# Substitutions in an antibody Fv against a winged helix-turn-helix protein

The target is a winged helix-turn-helix domain-containing protein from Bacteroidales: MEQVLIGQNAGIIWHILNGKKSVEVAHLKKESKLSEAEFWAAIGWLSKEDKLTFSTEKVGKKTVKTYSLKD

The starting binder is an antibody Fv: VH: QVQLQQSGPRLVRPSQTLSLTCAISGDSISTSGYLWSWIRQSPSRGLEWLGRTFVGIYSNNYYAVSVKSRITVNPDTSRNQFTLQLNSVTPEDTALYYCARESILPDYGWTFHYWGQGTLVTVSS VL: QSALTQPASVSGSPGQSITISCTGTSSDIGSSDDVSWYQQHPDKAPKVLLYDVTKRASGVSSRFSGSKSGNTASLTISGLQAEDQADYHCSSYPLVDTLVFGGGTKLTVL

The predicted pose of the binder on its target:
């Protein structure tokens, strides 16, 4: 994977999350149109910059993992 | 009601730069969930996505491989508009150029719901 | 050359059904359900009809339906009406930088 694209891909994830309370990880990955490797590299980029909050939420009987943007 | 109004020259000489502007009304270029794209249409190639930008804290331009060495798409938040620059044009760049708002919201897929009026650009001597 | 193959033209009579095909590869239509269809009348910009293979955009008649099998997506228009005469474009959008369109199909309603 080309390293130059990681910052651009992080921008897509940031844009999807901007203005939302939280987004389930599986849904965020699907909506980003990034490959598995690209998605997690972009998440790593945002995490290193301290832009993300990771949470575990209950939806009915299931526990789901979510991301949201830090202020 | 979002409206996209295009402007720019309709005749460009080979080797010069094609420049078009898309002015946005009824919404902000900074609205989350939207990207701002240029798409062109010609009889020989049909619809062809060229590239996009969006406003954010990162540099966020994506360009089609076929034009990425020649294209720049820039937002201008102060004027609520975005531009296309396509360098070193040839007659093969003759097309009807559209700007469009691209939605990336979960419930709409990645689609183009709002388009400019189109600008037919001819590249010839 | 368009990345997705559509028939250049199709025709039908009012009240009939027609189907427009859109064939790509395992890298586009075969790999993703992000397939859309656009309707374009003369001298107008395209208008989204369907997205995600089968989902209708707001205000689109249920006469428009979509499907996909392997590397081929299909748009079916039932109960043809005169206003359906237009160009129809498919698209595949498997990845953020990989958006391709078909060459377009001219539908004539006779």
């Amino acid at each position: 994977m080309e390293q130059v694209l990681i910052g651009q891909n992080a921008g897509i994830i940031w844009h999807i999350l901007n203005g939302k309370k939280s987004v389930e990880v599986a849904h965020l990955k699907k909506e980003s149109k990034l490959s598995e490797a690209e998605f997690w590299a972009a998440i790593g980029w945002l995490s290193k910059e301290d832009k993300l909050t990771f949470s575990t939420e209950k939806v009915g009987k299931k526990t789901v993992k979510t991301y949201s943007l830090k202020d | 009601q979002v409206q996209l109004q295009q402007s720019g020259p309709r005749l460009v000489r080979p080797s010069q730069t094609l420049s078009l502007t898309c002015a946005i009304s009824g919404d902000s270029i900074s609205t989350s969930g939207y990207l701002w794209s240029w798409i062109r249409q010609s009889p020989s190639r049909g619809l062809e996505w060229l590239g996009r930008t969006f406003v954010g804290i990162y540099s966020n331009n994506y360009y089609a491989v076929s034009v990425k060495s020649r294209i720049t798409v820039n937002p201008d938040t102060s004027r609520n508009q975005f531009t296309l620059q396509l360098n070193s044009v040839t007659p093969e760049d003759t097309a009807l150029y559209y700007c469009a708002r691209e939605s990336i919201l979960p419930d709409y897929g990645w689609t183009f719901h709002y388009w400019g009026q189109g600008t037919l650009v001819t590249v010839s001597s | 050359q368009s990345a997705l193959t559509q028939p250049a033209s199709v025709s039908g009579s009012p009240g009939q059904s027609i189907t427009i095909s859109c064939t790509g590869t395992s890298s586009d239509i075969g790999s993703s359900d992000d397939v859309s269809w656009y309707q374009q009348h003369p001298d107008k910009a395209p208008k989204v009809l369907l997205y995600d293979v089968t989902k209708r955009a707001s205000g689109v008649s249920s006469r428009f339906s979509g499907s996909k099998s392997g590397n081929t997506a299909s748009l079916t228009i039932s109960g043809l009406q005169a206003e359906d005469q237009a160009d129809y474009h498919c698209s595949s959008y498997p990845l953020v930088d990989t958006l391709v369109f078909g060459g377009g199909t001219k539908l004539t309603v006779l």

HC and LC mark the binder's heavy and light chains, each numbered sequentially rather than by an antibody scheme. Every structure and binding outcome here is a computed prediction, not a measurement.

The site is mostly helical. In the starting model, HC F54, I57, Y58 and Y62 cover a patch that includes target Q8, G11, I12, W14 and H15. Nearby, target K33 sits in a loop, where it meets HC W110, LC Y93 and LC V96 and forms a salt bridge with LC D34. Each candidate is compared with the parent sequence, the best design so far.

## 1. LC P to V at position 94

How would you describe the impact of P to V at LC position 94 on binding? Negative, most likely.

This CDR-L3 proline only grazes target K33, yet with valine the binder cannot be placed reliably on the target. Proline restricts the backbone, so it may give the loop support that this parent sequence needs. Proline stays.

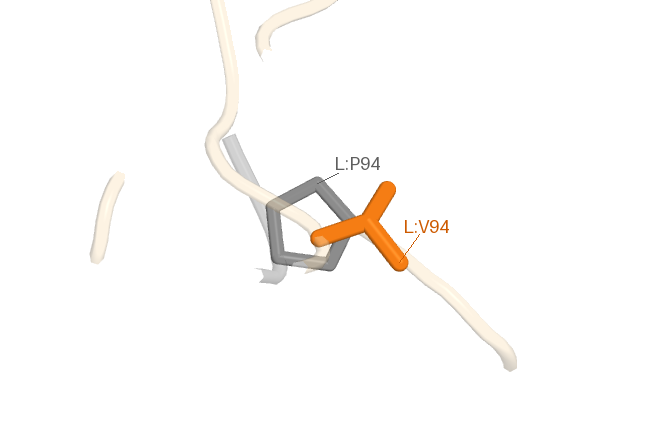
LC P to V at position 94 is shown with the old side chain gray and the new one orange; target residues, blue in these close-ups, are too distant to appear here. Only one of the repeated predictions is pictured each time, with dashes for its possible hydrogen bonds; the text goes by what most predictions agree on, which may be fewer bonds.

## 2. LC P to Q at position 94

Good or bad for binding: P to Q at LC position 94? Bad, the prediction says.

Proline's marginal contact with target K33 again gives way to an uncertain binding arrangement. A flexible polar residue and a branched nonpolar one both rank lower, which suggests an effect on loop shape. The substitution is dropped.

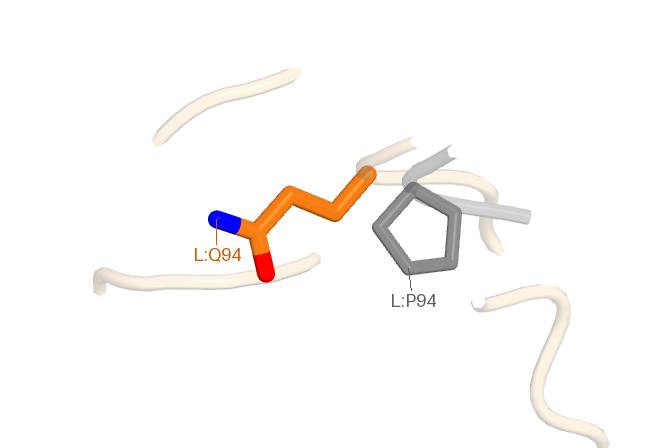
LC P to Q at position 94 is shown, with no target residue near enough to draw.

## 3. HC N to G at position 60

Can you tell me whether N to G at HC position 60 improves or worsens binding? It is predicted to improve it greatly.

In CDR-H2, asparagine brushes target Q8, G11 and I12, while glycine brushes only Q8. Elsewhere, HC L35 gains contact with target I12 and HC F54 with target Q8, though LC V96 loses target I12. Removing the side chain may let the loop settle against the helix, or allow a backbone shape that suits glycine. This candidate becomes the parent sequence.

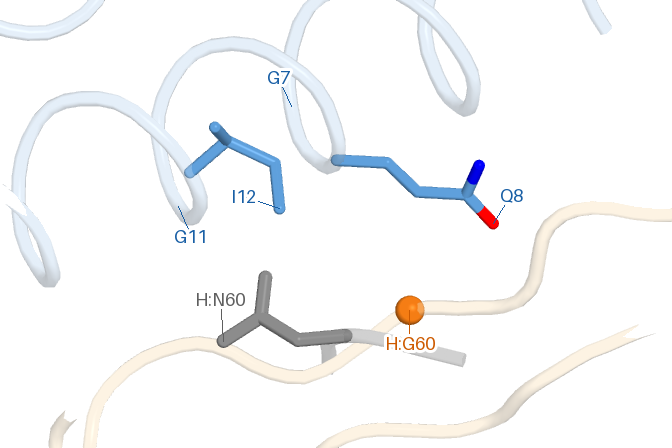
HC N to G at position 60 is shown beside target G7, Q8, G11 and I12.

## 4. HC G to T at position 60

What is the impact of G to T at HC position 60? Strongly negative, according to the model.

Where glycine hardly meets target Q8, threonine hydrogen-bonds to its backbone and rests against both Q8 and I12. However, the contacts that HC L35 and F54 gained with glycine disappear, and LC V96 returns to target I12. A side chain here may make its own contacts at the expense of the surrounding fit. Glycine stays.

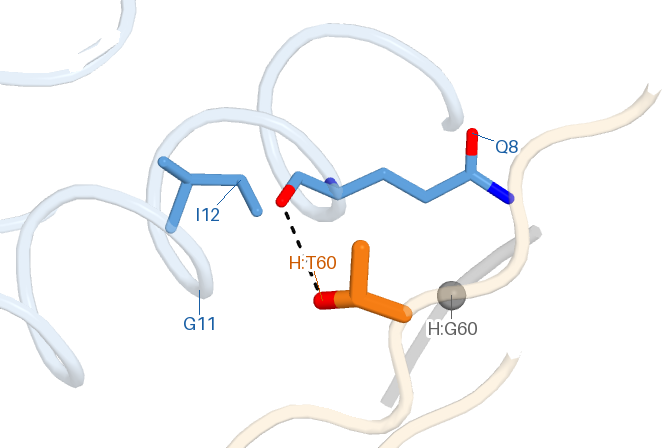
HC G to T at position 60 is shown with target Q8, G11 and I12.

## 5. LC P to D at position 94

Is P to D at LC position 94 good or bad for binding? Very bad, by prediction.

Proline has little direct contact with target K33 to lose, and the aspartate candidate yields no dependable complex to inspect. Losing the ring's restraint while adding a charge may unsettle CDR-L3. The parent sequence stands.

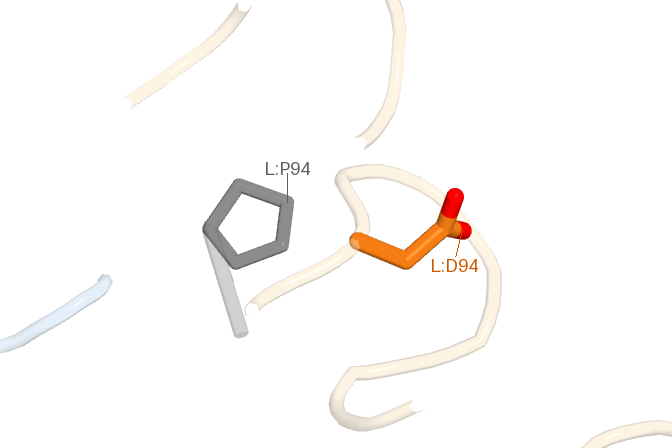
LC P to D at position 94 is laid onto the parent's pose, with no target residue in drawing range.

## 6. LC V to D at position 96

Does V to D at LC position 96 improve or worsen binding? It worsens predicted binding sharply.

This CDR-L3 valine makes a backbone-to-backbone hydrogen bond with target K33. With aspartate, the binder's placement becomes uncertain. An acid might seem a natural partner for lysine, but target I12 and L34 are also close, and shielding a charge from water beside them may be costly. Valine is kept.

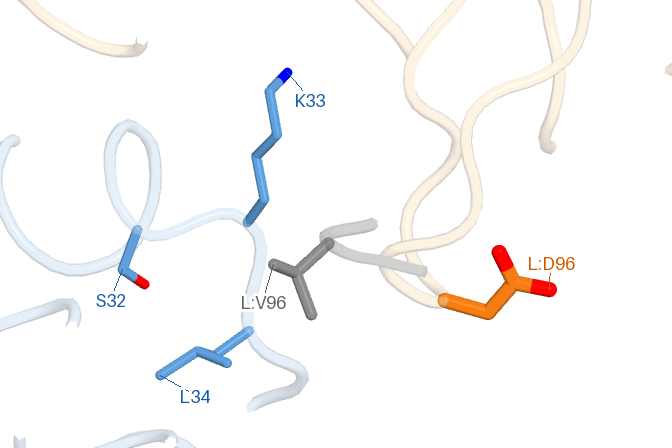
LC V to D at position 96 is laid onto the parent's pose beside target S32, K33 and L34.

## 7. LC Y to Q at position 93

How would you describe the effect of Y to Q at LC position 93? Negligible, most likely.

Both residues lie against target K33 and hydrogen-bond to it through the CDR-L3 backbone, so the aromatic ring appears dispensable. LC V96 also picks up contact with target L34, without a clear benefit. Tyrosine stays.

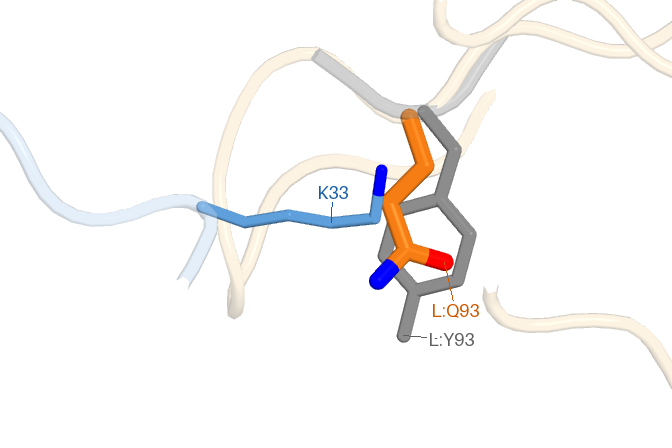
LC Y to Q at position 93 is shown with target K33.

## 8. HC S to V at position 59

Good or bad for binding: S to V at HC position 59? Neither, in the model.

Serine and valine each just skim target Q8 from CDR-H2, and LC V96 gains contact with target L34. Trading a hydroxyl for a nonpolar branch probably matters little at a position so lightly engaged. The substitution is not carried forward.

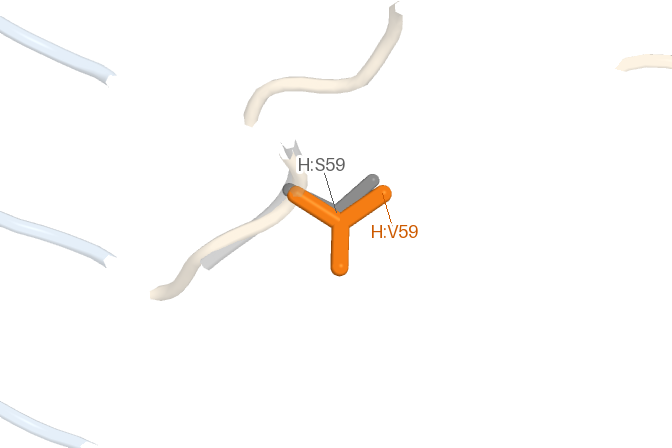
HC S to V at position 59 is shown, with the target too distant to draw.

## 9. LC V to W at position 96

Can you tell me whether V to W at LC position 96 improves or worsens binding? Neither; the prediction looks neutral.

Tryptophan keeps the backbone hydrogen bond with target K33 and also leans against that residue, as LC L95 now does. HC P106 reaches target E31, and a backbone hydrogen bond to target H15 passes from HC G33 to HC Y58. There seems to be room for a large ring, but bulk alone brings no clear gain. Valine remains.

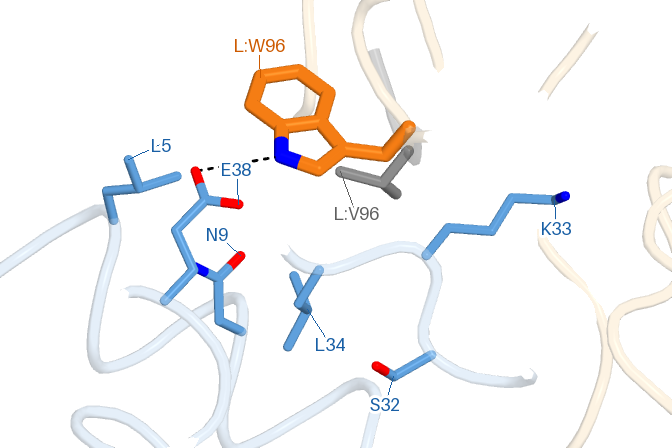
LC V to W at position 96 is shown among target L5, N9, S32, K33, L34 and E38.

## 10. LC Y to D at position 93

What impact does Y to D at LC position 93 have on binding? A negligible one is expected.

Aspartate preserves tyrosine's packing and backbone hydrogen bond with target K33, but forms no salt bridge. Contacts appear between HC S32 and target N18, HC I104 and target I16, and LC V96 and target L34. As with glutamine, side-chain identity seems to matter little here. The parent sequence is unchanged.

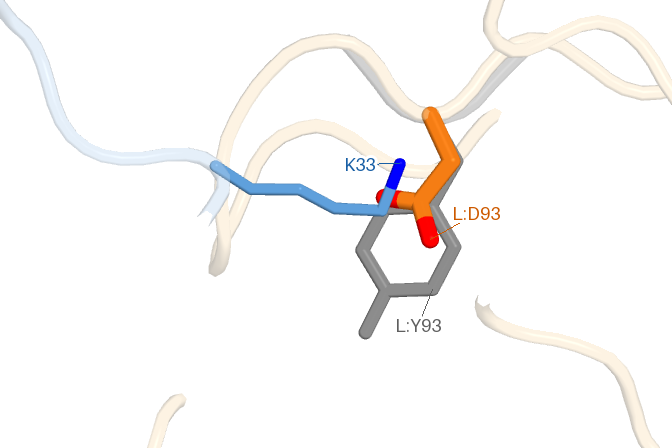
LC Y to D at position 93 is shown beside target K33.

## 11. HC S to G at position 59

Is S to G at HC position 59 good or bad for binding? Neither good nor bad, as computed.

Glycine, like serine, makes only glancing contact with target Q8. HC S32 gains packing against target N18, and the HC V55 backbone bonds to target H15, with no clear advantage. The benefit of glycine at HC position 60 apparently does not extend to its neighbor. Serine stays.

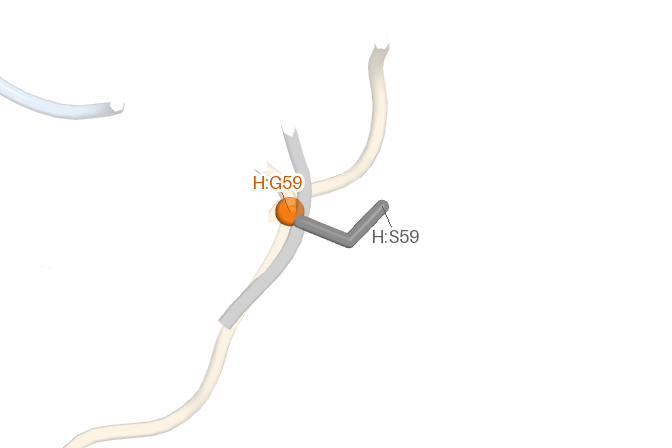
HC S to G at position 59 is shown, with no target residue close enough to include.

## 12. LC P to V at position 94

With HC G60 now in place, does P to V at LC position 94 improve or worsen binding? Neither; it is predicted to be neutral.

Proline's faint contact with target K33 goes, as does the backbone hydrogen bond from LC Y93. Meanwhile, LC D34 settles against target K33 and LC V96 against target L34. The same substitution ranks worse in the starting sequence, so a better HC fit may make this change in CDR-L3 tolerable. Proline is retained.

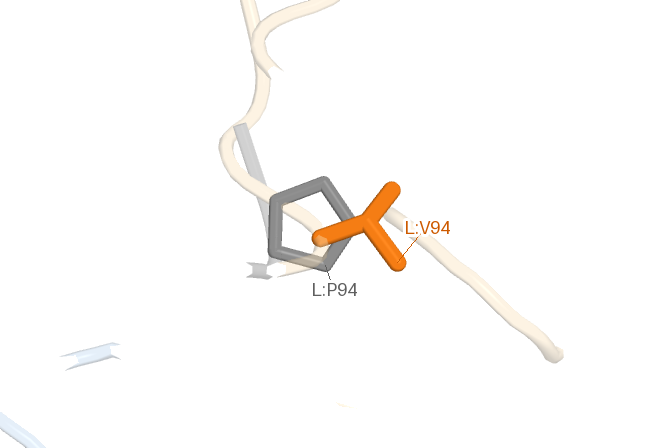
LC P to V at position 94 is shown, with no target residue within drawing distance.

## 13. HC T to Q at position 31

How would you describe the impact of T to Q at HC position 31? Most likely negligible.

Neither residue holds a lasting contact with the target from this CDR-H1 position, which probably explains the indifference. The adjacent HC S32 gains packing against target N18, but the candidate does not replace the parent sequence.

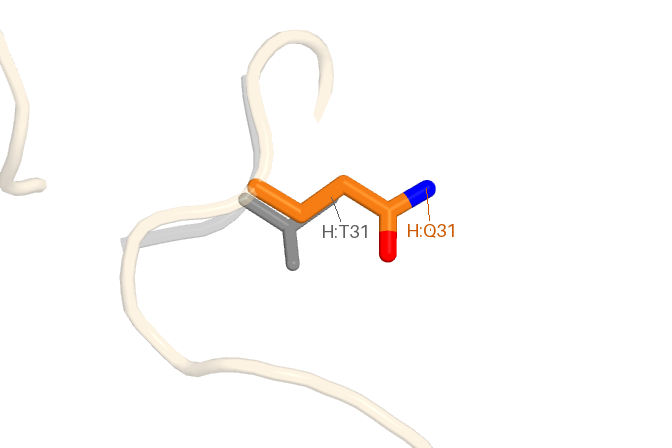
HC T to Q at position 31 is shown, with the target out of drawing range.

## 14. LC V to Q at position 96

Good or bad for binding: V to Q at LC position 96? Good, the model predicts.

Glutamine keeps valine's backbone hydrogen bond with target K33, fits against target I12 and K33, and adds a hydrogen bond to the backbone of target S32. In CDR-H3, HC I104 gains target H15 and I16, and HC W110 also reaches I16. HC L35 loses target I12, and HC P106 loses target K20. A long, neutral amide may offer a reach and bonding geometry that valine and tryptophan lack, without aspartate's charge. This candidate becomes the parent sequence.

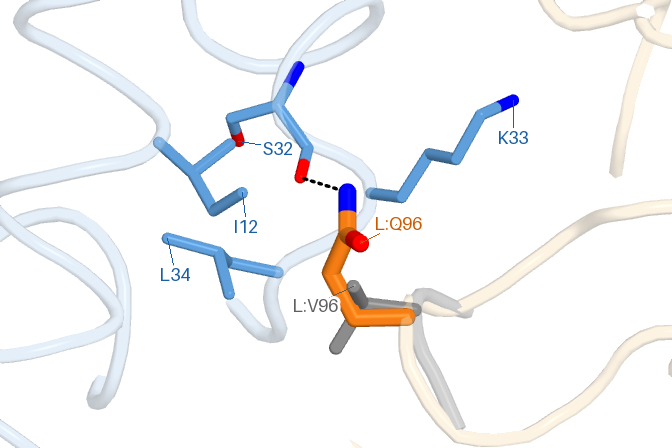
LC V to Q at position 96 is shown with target I12, S32, K33 and L34.

## 15. HC S to N at position 32

Does S to N at HC position 32 improve or worsen binding to the target? Neither; the computed effect looks neutral.

This CDR-H1 serine hydrogen-bonds to target H15 and N18. Asparagine instead lies against target W14 and H15, while HC W110 loses target I16. The new packing may roughly offset the losses. Serine is kept.

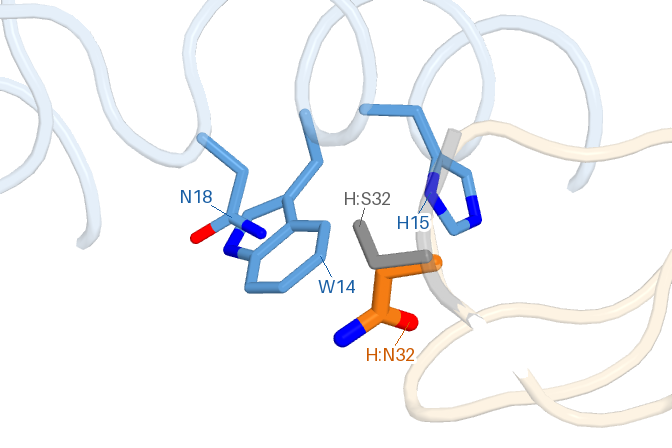
HC S to N at position 32 is shown beside target W14, H15 and N18.

## 16. HC G to A at position 109

What is the effect of G to A at HC position 109 on binding? Negligible, by prediction.

Neither residue engages the target consistently from this CDR-H3 position, and contacts elsewhere are unchanged. The loop seems to accommodate the extra methyl group. Glycine stays.

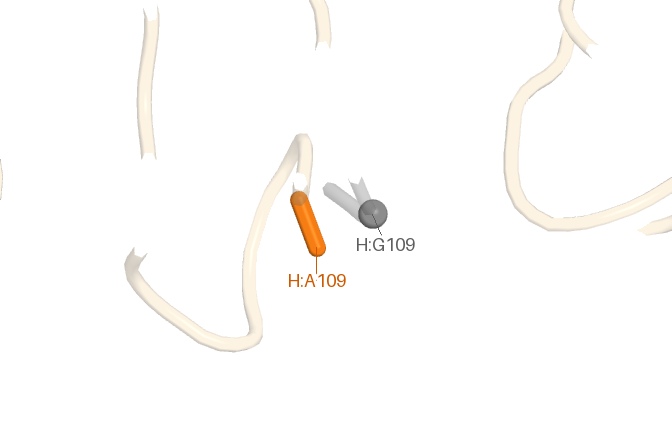
HC G to A at position 109 is shown, with no target residue near enough to appear.

## What this target wants from a binder

The best design carries N to G at HC position 60 and V to Q at LC position 96. It ranks far above the start in predicted binding, and its interface is modeled with confidence.

Its sequence is: VH: QVQLQQSGPRLVRPSQTLSLTCAISGDSISTSGYLWSWIRQSPSRGLEWLGRTFVGIYSGNYYAVSVKSRITVNPDTSRNQFTLQLNSVTPEDTALYYCARESILPDYGWTFHYWGQGTLVTVSS VL: QSALTQPASVSGSPGQSITISCTGTSSDIGSSDDVSWYQQHPDKAPKVLLYDVTKRASGVSSRFSGSKSGNTASLTISGLQAEDQADYHCSSYPLQDTLVFGGGTKLTVL

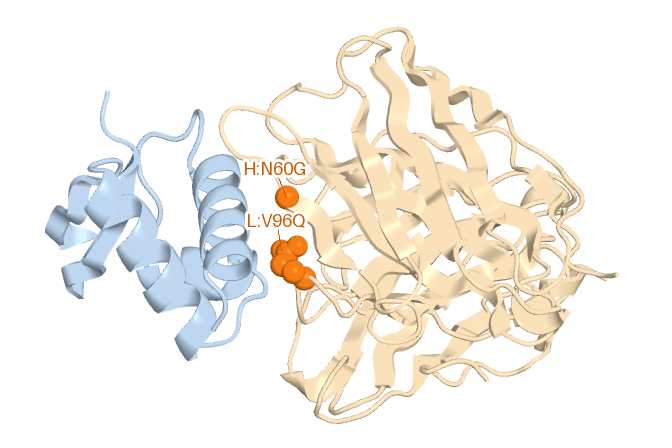
The whole final complex is shown with the target pale blue, the binder pale orange and the side chains that differ from the start as orange spheres.

The predictions favor aromatic and nonpolar side chains along the target helix from Q8 to I16, supplied by HC F54, I57, Y58, Y62, I104 and W110. Hydrogen bonds accompany this packing, including HC S32 to target H15 and N18, HC Y58 to target E49 and K51, and HC Y62 to target N9. Acidic LC D33 and D34 pair with target K30 and K33, respectively. Apart from HC S32, these positions are not varied, so their roles rest on modeled contacts alone.

The clearest predicted preferences are glycine at HC position 60, close to the helix, and glutamine at LC position 96, where a neutral amide reaches the target backbone. Proline is the safest choice at LC position 94, with valine tolerated only alongside HC G60. HC positions 31, 32, 59 and 109 and LC position 93 accept the substitutions tried. The predictions argue against asparagine or threonine at HC position 60, glutamine at LC position 94, and aspartate at LC position 94 or 96, despite the target lysine nearby.